# Substitutions in an antibody against a Priestia koreensis N-acetyltransferase domain

The target is an N-acetyltransferase domain-containing protein from Priestia koreensis, shown here as what may be a single domain.

Target sequence: MKKDKSDEQWIEQVLEEYWGGTTMVTRGVSHHLLQYPAWIAKKGDQPSGVLIYRMEQNECEILLLQSFDKYKGVGTQLLSTFLQSVQHEAERIWLITSNDNLDALRFYQKRHFSLTHVNVGAITRARETKSSIPLTGYYGIPIKDELQLTYDKQ

The binder is an antibody Fv, with its heavy and light chains each numbered sequentially.

Starting design: VH: QVQLQESGPGLVKPSQTLSLTCTVSGGYSFFSGLYWSWIRQPPGKGLEWIGVILNEDYTNYSPSLKSRVSISWDTSKNQFSLKLSSVTPADTAVYYCARLNRPNYRNLFDYWGQGTMVTVSS VL: QSALTQPPSVSGTPGQSVTISCAGANNDVGGFNSVSWYQQLPGTAPKLMIYKVSTRPSGIPDRFSGSKSGNTASLTISGLQAEDEADYYCASENTDGQWVFGTGTKLTVL

Predicted structure:
């Protein structure tokens, strides 16, 4: 399940195709996603999902979780396996999502994550320097805020 | 990778309902918040967006077509469909299905079907 | 209903640069924020060239570039080649979550 060097080409293809490149910004910090550890789900020899995270000073941030519908339950299984592997090393495990991403809110809250912080207007302010950020997002919801979801340790 | 293919009748009589299906194959993901869209192009003219579906709870349509159009989704068959009612010769066009990619603030149509010509004529 | 306005045609000779504009009709709500550009060869489906105003997907030559100023986006093709002869469309999402394509521009390479 942990990535090795042979997985990096596939991960890069996923990031380019579904995430617009290998860079992601959370809370104003740029992350070069290929430089971080990842967990890979595979069906036979075919990759079916990826979870990318970072670990600093007992803090763990999930940066990206991508799975494909064709392989039902991959996202849940990948998250569960990851949490089992890191929950004793990390004091906090969290992620950031935008206010319009209702599917992420539903997914993580059903899997023992709680909304613990709202950075109101964070994306509205980011748009002042990154003017290509869309005004509206999923479900036609204005994209305005960063939401923090934190894992409720079992 | 992802492939989209339109299917349906190439000839429709005026006043009938145009019905098209797009079959999605390859490494796609409905879970990741991708939208699925219909776009048309009358002969010799530009592209016209018809509508999108995200899931069973969210569709959005072009205002000019909203009263006549519906888009539906069947995840068990990896298909989404277009129904356009009360067609006239002005609805003659090549009809494309496409994937709308939104994650990480992308707003783009990255994969398109080949298009299928639909002629509305008696 | 509303369209993004593009010039009907532009032309250039091999090696030159050409710019195709894409202008919104209504400026009162803040204009375009995320513009994409599509190339359409005759008889084929459109192909994505630029998204998020200026980002090139993998495999698109760096002679294609995009920019935005106010409610006007631009696609610039430098080092023009014969294979660039095509129709070009911009697209953007309005504040009601509806997509609008530009009127289209025919690029002729002389």
């Amino acid at each position: 399940m942990k990535k090795d060097k042979s997985d990096e080409q596939w991960i890069e293809q996923v990031l380019e195709e579904y995430w617009g490149g290998t860079t992601m910004v959370t809370r104003g910090v740029s992350h070069h996603l290929l430089q971080y550890p990842a967990w890979i789900a595979k069906k036979g020899d075919q990759p079916s999902g990826v979870l990318i995270y970072r670990m600093e000073q007992n803090e763990c941030e999930i940066l990206l979780l991508q799975s494909f519908d064709k392989y039902k339950g991959v996202g849940t299984q990948l998250l569960s396996t990851f949490l089992q592997s890191v929950q004793h090393e990390a004091e906090r495990i969290w992620l950031i999502t935008s206010n319009d991403n209702l599917d992420a809110l539903r997914f993580y809250q059903k899997r023992h994550f709680s909304l613990t912080h709202v950075n109101v207007g964070a994306i509205t302010r980011a748009r002042e320097t990154k003017s290509s950020i869309p005004l509206t997002g999923y479900y036609g919801i204005p994209i305005k805020d960063e939401l923090q979801l934190t894992y409720d340790k079992q | 990778q992802v492939q989209l293919q339109e299917s349906g009748p190439g000839l429709v009589k005026p006043s009938q309902t145009l019905s098209l299906t797009c079959t999605v194959s390859g490494g796609y993901s409905f879970f990741s918040g991708l939208y699925w869209s219909w776009i048309r192009q009358p002969p010799g003219k530009g592209l016209e967006w018809i509508g999108v579906i995200l899931n069973e709870d969210y569709t959005n349509y072009s205002p000019s077509l909203k009263s006549r159009v519906s888009i539906s989704w069947d995840t068990s068959k990896n298909q989404f469909s277009l129904k356009l009612s009360s067609v006239t010769p002005a609805d003659t066009a090549v009809y494309y299905c496409a994937r709308l990619n939104r994650p990480n603030y992308r707003n783009l149509f990255d994969y398109w079907g080949q298009g299928t010509m639909v002629t509305v004529s008696s | 209903q509303s369209a993004l306005t593009q010039p009907p045609s532009v032309s250039g000779t091999p090696g030159q640069s050409v710019t195709i504009s894409c202008a919104g009709a209504n400026n009162d709500v803040g204009g375009f924020n995320s513009v994409s550009w599509y190339q359409q060869l005759p008889g084929t489906a459109p192909k994505l060239m630029i998204y998020k105003v200026s980002t090139r997907p993998s495999g698109i030559p760096d002679r294609f570039s995009g920019s935005k100023s106010g409610n006007t986006a631009s696609l610039t093709i430098s080092g023009l080649q014969a294979e660039d002869e095509a129709d070009y469309y911009c697209a953007s999402e309005n504040t009601d979550g509806q997509w609008v394509f530009g009127t289209g521009t025919k690029l002729t390479v002389l």

The site includes target E17, Y18 and W19 at the end of a helix, the stretch from I133 to Y139, and the loop around F68. Heavy CDR-H3 reaches the first two regions, and the light chain meets target I133 to T136.

All structures and binding effects here are computed, not measured, and may be mistaken. Each mutant is built on and compared with the baseline, the best design so far.

## 1. Heavy P103A/light T95I

Heavy P103A/light T95I ranks far worse, so the starting design remains the baseline. Heavy P103 in CDR-H3 only grazes target Y18, W19 and Y138, and light T95 in CDR-L3 brushes target L135 and T136. The mutant cannot be placed reliably on the target. Proline restricts the backbone and may hold CDR-H3 in shape, but either substitution could be responsible.

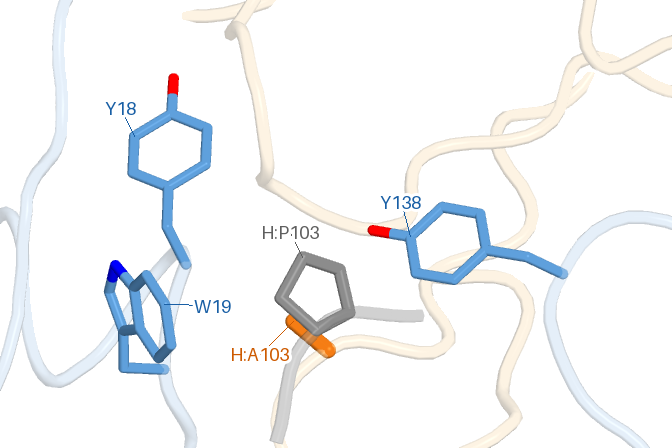
Heavy P103A near target Y18, W19 and Y138, with the old side chain gray, the new one orange and target residues blue. Each close-up shows one of several predicted models, with close polar atoms joined by dashes; the text follows the consensus of the predictions, so the two can differ.

## 2. Heavy F30S/L54F

Heavy F30S/L54F is predicted to bind more tightly and becomes the baseline. In CDR-H1, F30 has no lasting contact, while serine lightly touches target F68 and D69. In CDR-H2, L54 rests against target Y139, whereas phenylalanine reaches both Y138 and Y139. Heavy N55 also gains a hydrogen bond to target D103. A broad aromatic ring plausibly suits the paired tyrosines, though the credit cannot be divided between the substitutions.

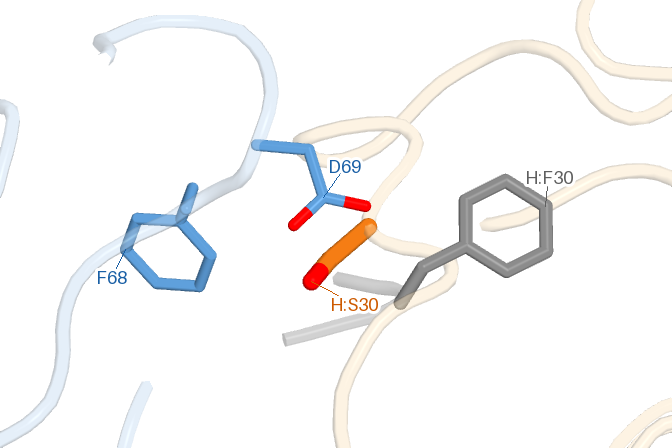
Heavy F30S near target F68 and D69, with the old binder superimposed on the new pose.

## 3. Heavy S29A

Heavy S29A ranks better and is carried forward. S29 in CDR-H1 contacts target S67 and F68 in the starting design, but by now it has no steady partner, and neither does alanine. Elsewhere, heavy N55 and E56 gain hydrogen bonds to target K70 and Y71, respectively. Heavy Y105 trades target P134 for I123, and heavy N107 also leaves P134. The benefit seems indirect, perhaps arising from how the loop settles.

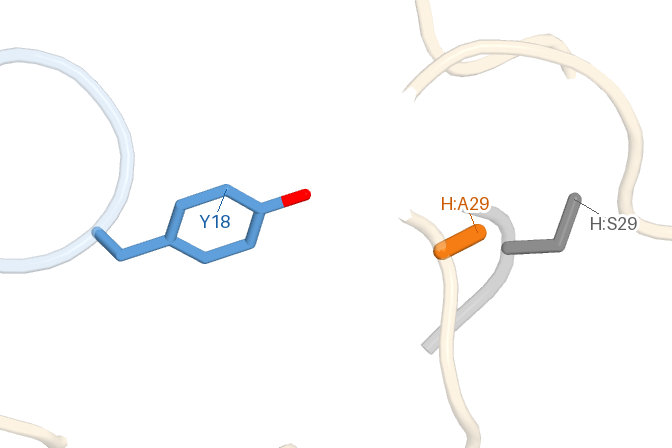
Heavy S29A, shown with target Y18.

## 4. Light Y51V

Light Y51V is computed to be strongly unfavorable and is dropped. This framework tyrosine just reaches target G20, while valine makes no steady contact. Heavy Y105 loses target I123, and light N33 gains packing against target S131. Such small changes hardly explain the penalty. The ring may instead support neighboring antibody loops.

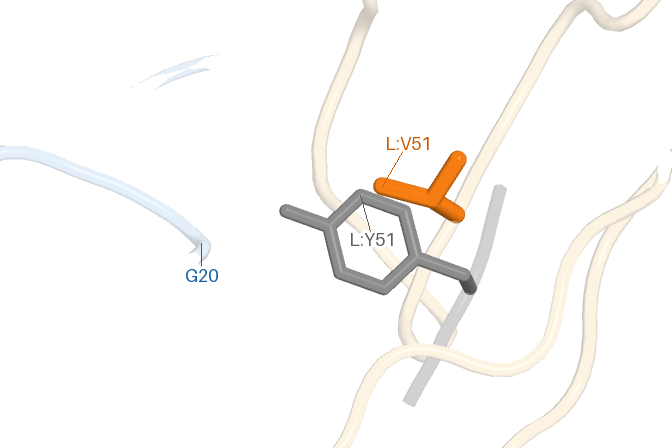
Light Y51V near target G20.

## 5. Heavy Y35F

Heavy Y35F is predicted to bind much more weakly, and the baseline stands. The CDR-H1 tyrosine hydrogen-bonds to the backbone of target Y139. Phenylalanine packs against target Y138 but lacks the hydroxyl for that bond. Three CDR-H2 hydrogen bonds also disappear: heavy N55 to target K70, heavy E56 to target Y71, and heavy Y58 to the target Y139 backbone. Despite gains at target P134 and T136, the hydroxyl appears to be an important anchor.

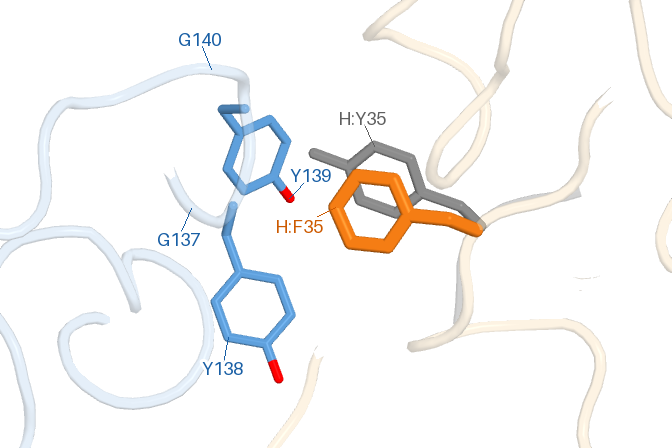
Heavy Y35F beside target G137, Y138, Y139 and G140.

## 6. Heavy F54M/light S34I

Heavy F54M/light S34I ranks far worse and is set aside. Methionine keeps target Y139 but gives up Y138. In CDR-L1, serine touches target P134, and the bulkier isoleucine extends to S132 and I133 as well. The same three CDR-H2 hydrogen bonds are lost. Either losing the ring or crowding the target loop could account for the result.

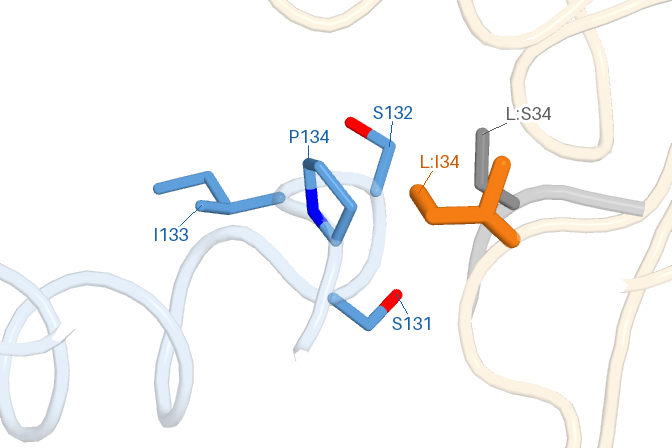
Light S34I beside target S131, S132, I133 and P134.

## 7. Heavy N104G

Heavy N104G is predicted to be harmful and is not kept. The CDR-H3 asparagine lies against target W19 and hydrogen-bonds to its backbone, whereas glycine scarcely touches it. Heavy Y105 also slips from target I123 to P134. Removing the side chain probably costs a well-placed amide and may loosen the loop.

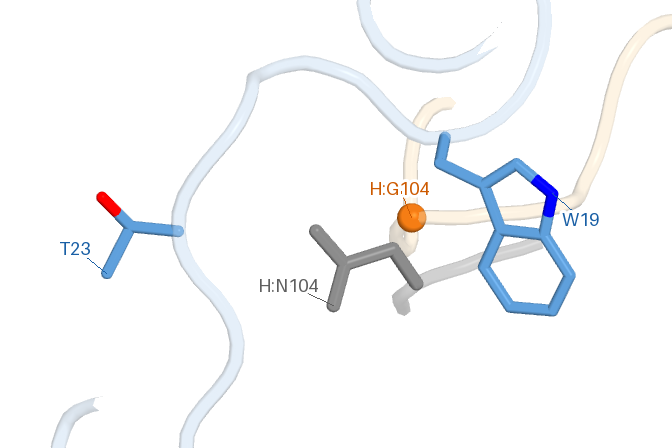
Heavy N104G near target W19 and T23.

## 8. Heavy Y28E

Heavy Y28E ranks worse, leaving the baseline unchanged. In CDR-H1, tyrosine hydrogen-bonds to target W10 and packs against F68. Glutamate retains only the F68 contact. The three CDR-H2 bonds vanish, although heavy Y111 gains one to target E17. A long aromatic side chain with a polar tip likely fits this aromatic patch better than a carboxylate.

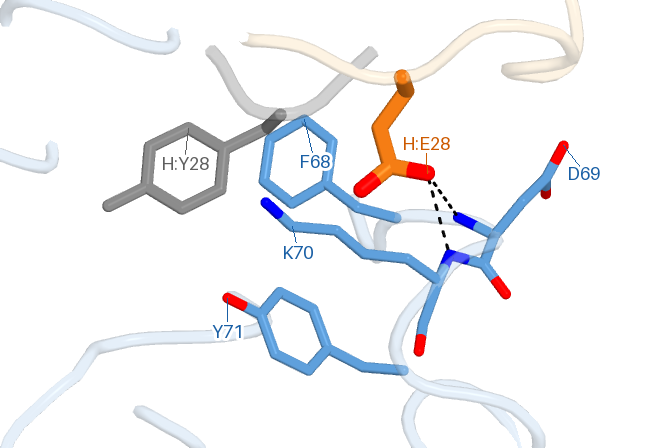
Heavy Y28E near target F68, D69, K70 and Y71, with the old binder superimposed on the new pose.

## 9. Heavy N104D/light K52R

Heavy N104D/light K52R is computed to be highly unfavorable and is discarded. Aspartate still touches target W19 but, like glycine, misses the backbone hydrogen bond, perhaps because it lacks asparagine's donor group. In CDR-L2, lysine skims target S132, and arginine skims both S132 and G20. Packing against target I123, T136 and Y138 is lost elsewhere. The result fits a need for the amide, but the arginine may share the blame.

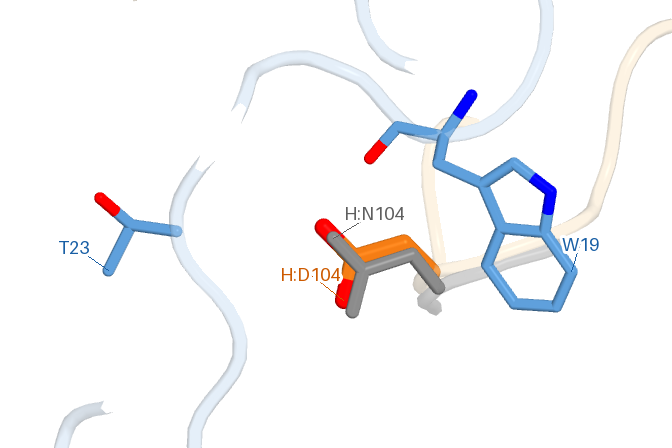
Heavy N104D near target W19 and T23.

## 10. Light K52L

Light K52L is predicted to be very harmful, so lysine stays. Leucine gives up the faint contact with target S132. The three CDR-H2 bonds go too, while heavy Y35 and R106 gain bonds to the backbone of target G137 and E16, respectively. The local contacts do not explain so large an effect. Charge might contribute, but the preceding mutant keeps the charge and also ranks far worse.

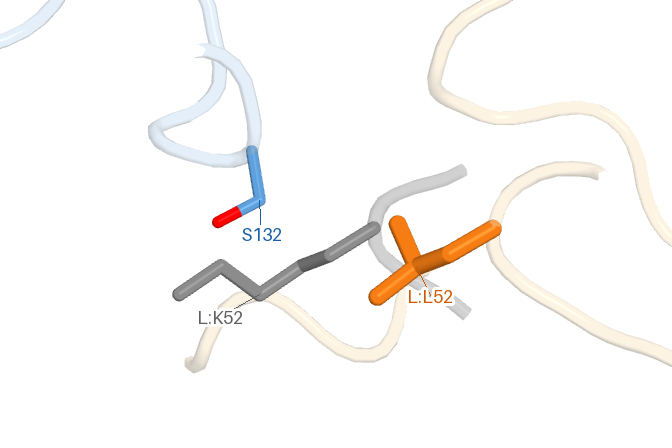
Light K52L near target S132.

## 11. Light E93D

Light E93D ranks far worse and is not adopted. The CDR-L3 glutamate packs against target T136, and aspartate hydrogen-bonds to it instead. However, heavy R102 loses its packing on target Y138, and the bonds to target K70 and Y71 break. Since the charge is unchanged, length probably matters: a shorter side chain may reach its partner only by disturbing the fit elsewhere.

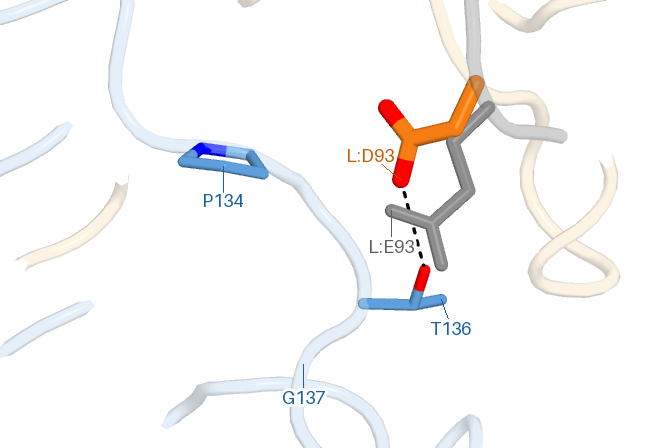
Light E93D beside target P134, T136 and G137.

## 12. Heavy N101F/light S34L

Heavy N101F/light S34L is predicted to bind far more weakly, and the baseline holds. In CDR-H3, phenylalanine replaces asparagine's hydrogen bond to the target E17 backbone with packing against Y18. Light L34 loses serine's contact with target P134. The antibody shifts on the target and sheds the three CDR-H2 bonds. Both side chains may be too bulky, though neither is tested alone.

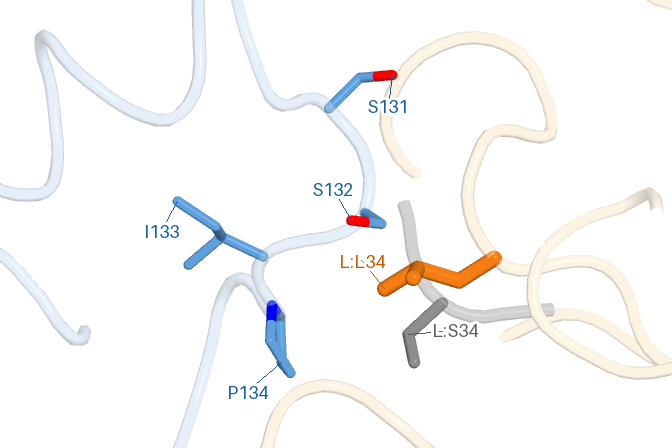
Light S34L near target S131, S132, I133 and P134.

## 13. Heavy L34R/N55K

Heavy L34R/N55K ranks far worse and goes no further. In CDR-H1, arginine rests on target Y18 as leucine does. In CDR-H2, asparagine hydrogen-bonds to target K70, D103 and Y139, while lysine forms a salt bridge with D103 and packs against Y139. Heavy S32 gains bonds to target D69, but heavy E56, Y58 and R102 lose bonds. An amide both donates and accepts, so it may suit these mixed partners better than lysine, though the arginine could also be costly.

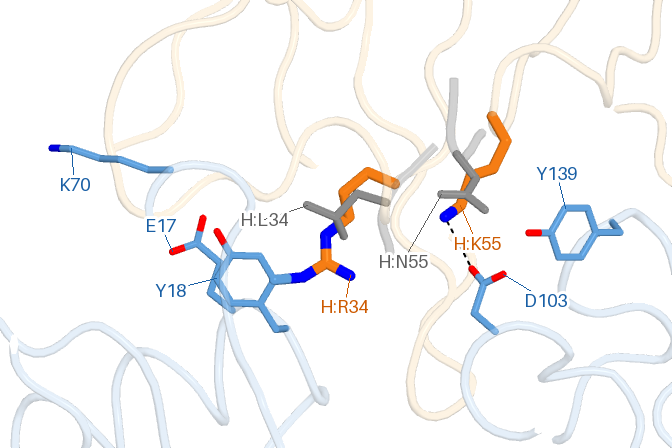
Heavy N55K and L34R with target E17, Y18, K70, D103 and Y139.

## 14. Light G97Q

Light G97Q is computed to be strongly unfavorable, and glycine is retained. This CDR-L3 glycine makes only glancing contact with target T136, whereas glutamine hydrogen-bonds to the backbone of target G137 and G140. Meanwhile, heavy Y35 and R102 lose their backbone bonds to target Y139 and G137, and heavy N55 loses target K70. The new side chain seems to displace more valuable interactions than it supplies.

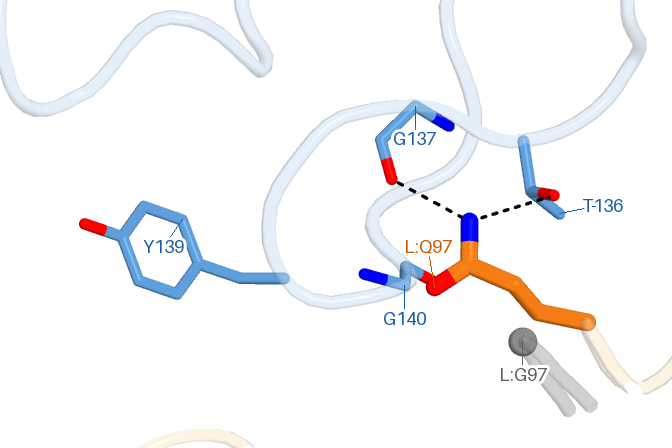
Light G97Q beside target T136, G137, Y139 and G140.

## The resulting design

The best design is mutant 3, carrying heavy S29A/F30S/L54F. It ranks far better than the starting design, and its interface is modelled with confidence.

Final design: VH: QVQLQESGPGLVKPSQTLSLTCTVSGGYASFSGLYWSWIRQPPGKGLEWIGVIFNEDYTNYSPSLKSRVSISWDTSKNQFSLKLSSVTPADTAVYYCARLNRPNYRNLFDYWGQGTMVTVSS VL: QSALTQPPSVSGTPGQSVTISCAGANNDVGGFNSVSWYQQLPGTAPKLMIYKVSTRPSGIPDRFSGSKSGNTASLTISGLQAEDEADYYCASENTDGQWVFGTGTKLTVL

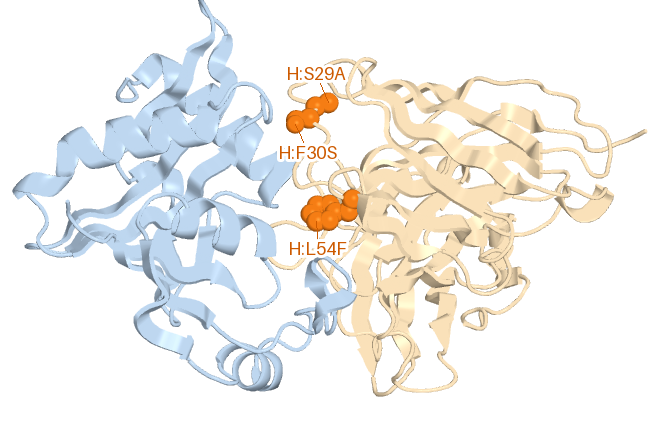
The whole final complex, with the target pale blue, the binder pale orange and the side chains that differ from the start as orange spheres.

## What the predictions favor

Around target Y138 and Y139, the predictions favor aromatic packing combined with hydrogen bonds, supplied by heavy Y35, F54 and Y58. The evidence is clearest for the Y35 hydroxyl. Heavy N55 and E56 extend this polar network to target K70, Y71 and D103, and heavy Y28 spans target W10 and F68. Small residues at heavy 29 and 30 accompany the gains.

Along target E17 to W19, the favored design uses the amides of heavy N101 and N104 to grip the backbone, with heavy R99 pairing with E17. Across target I133 to G137, it keeps heavy R102 and Y105, a small light S34 and G97, and the full length of light E93.

The predictions argue against adding bulk beside that stretch, or buying a new polar contact at the expense of established ones. They also caution against replacing light Y51, light K52 and possibly heavy P103 merely because they make little contact with the target.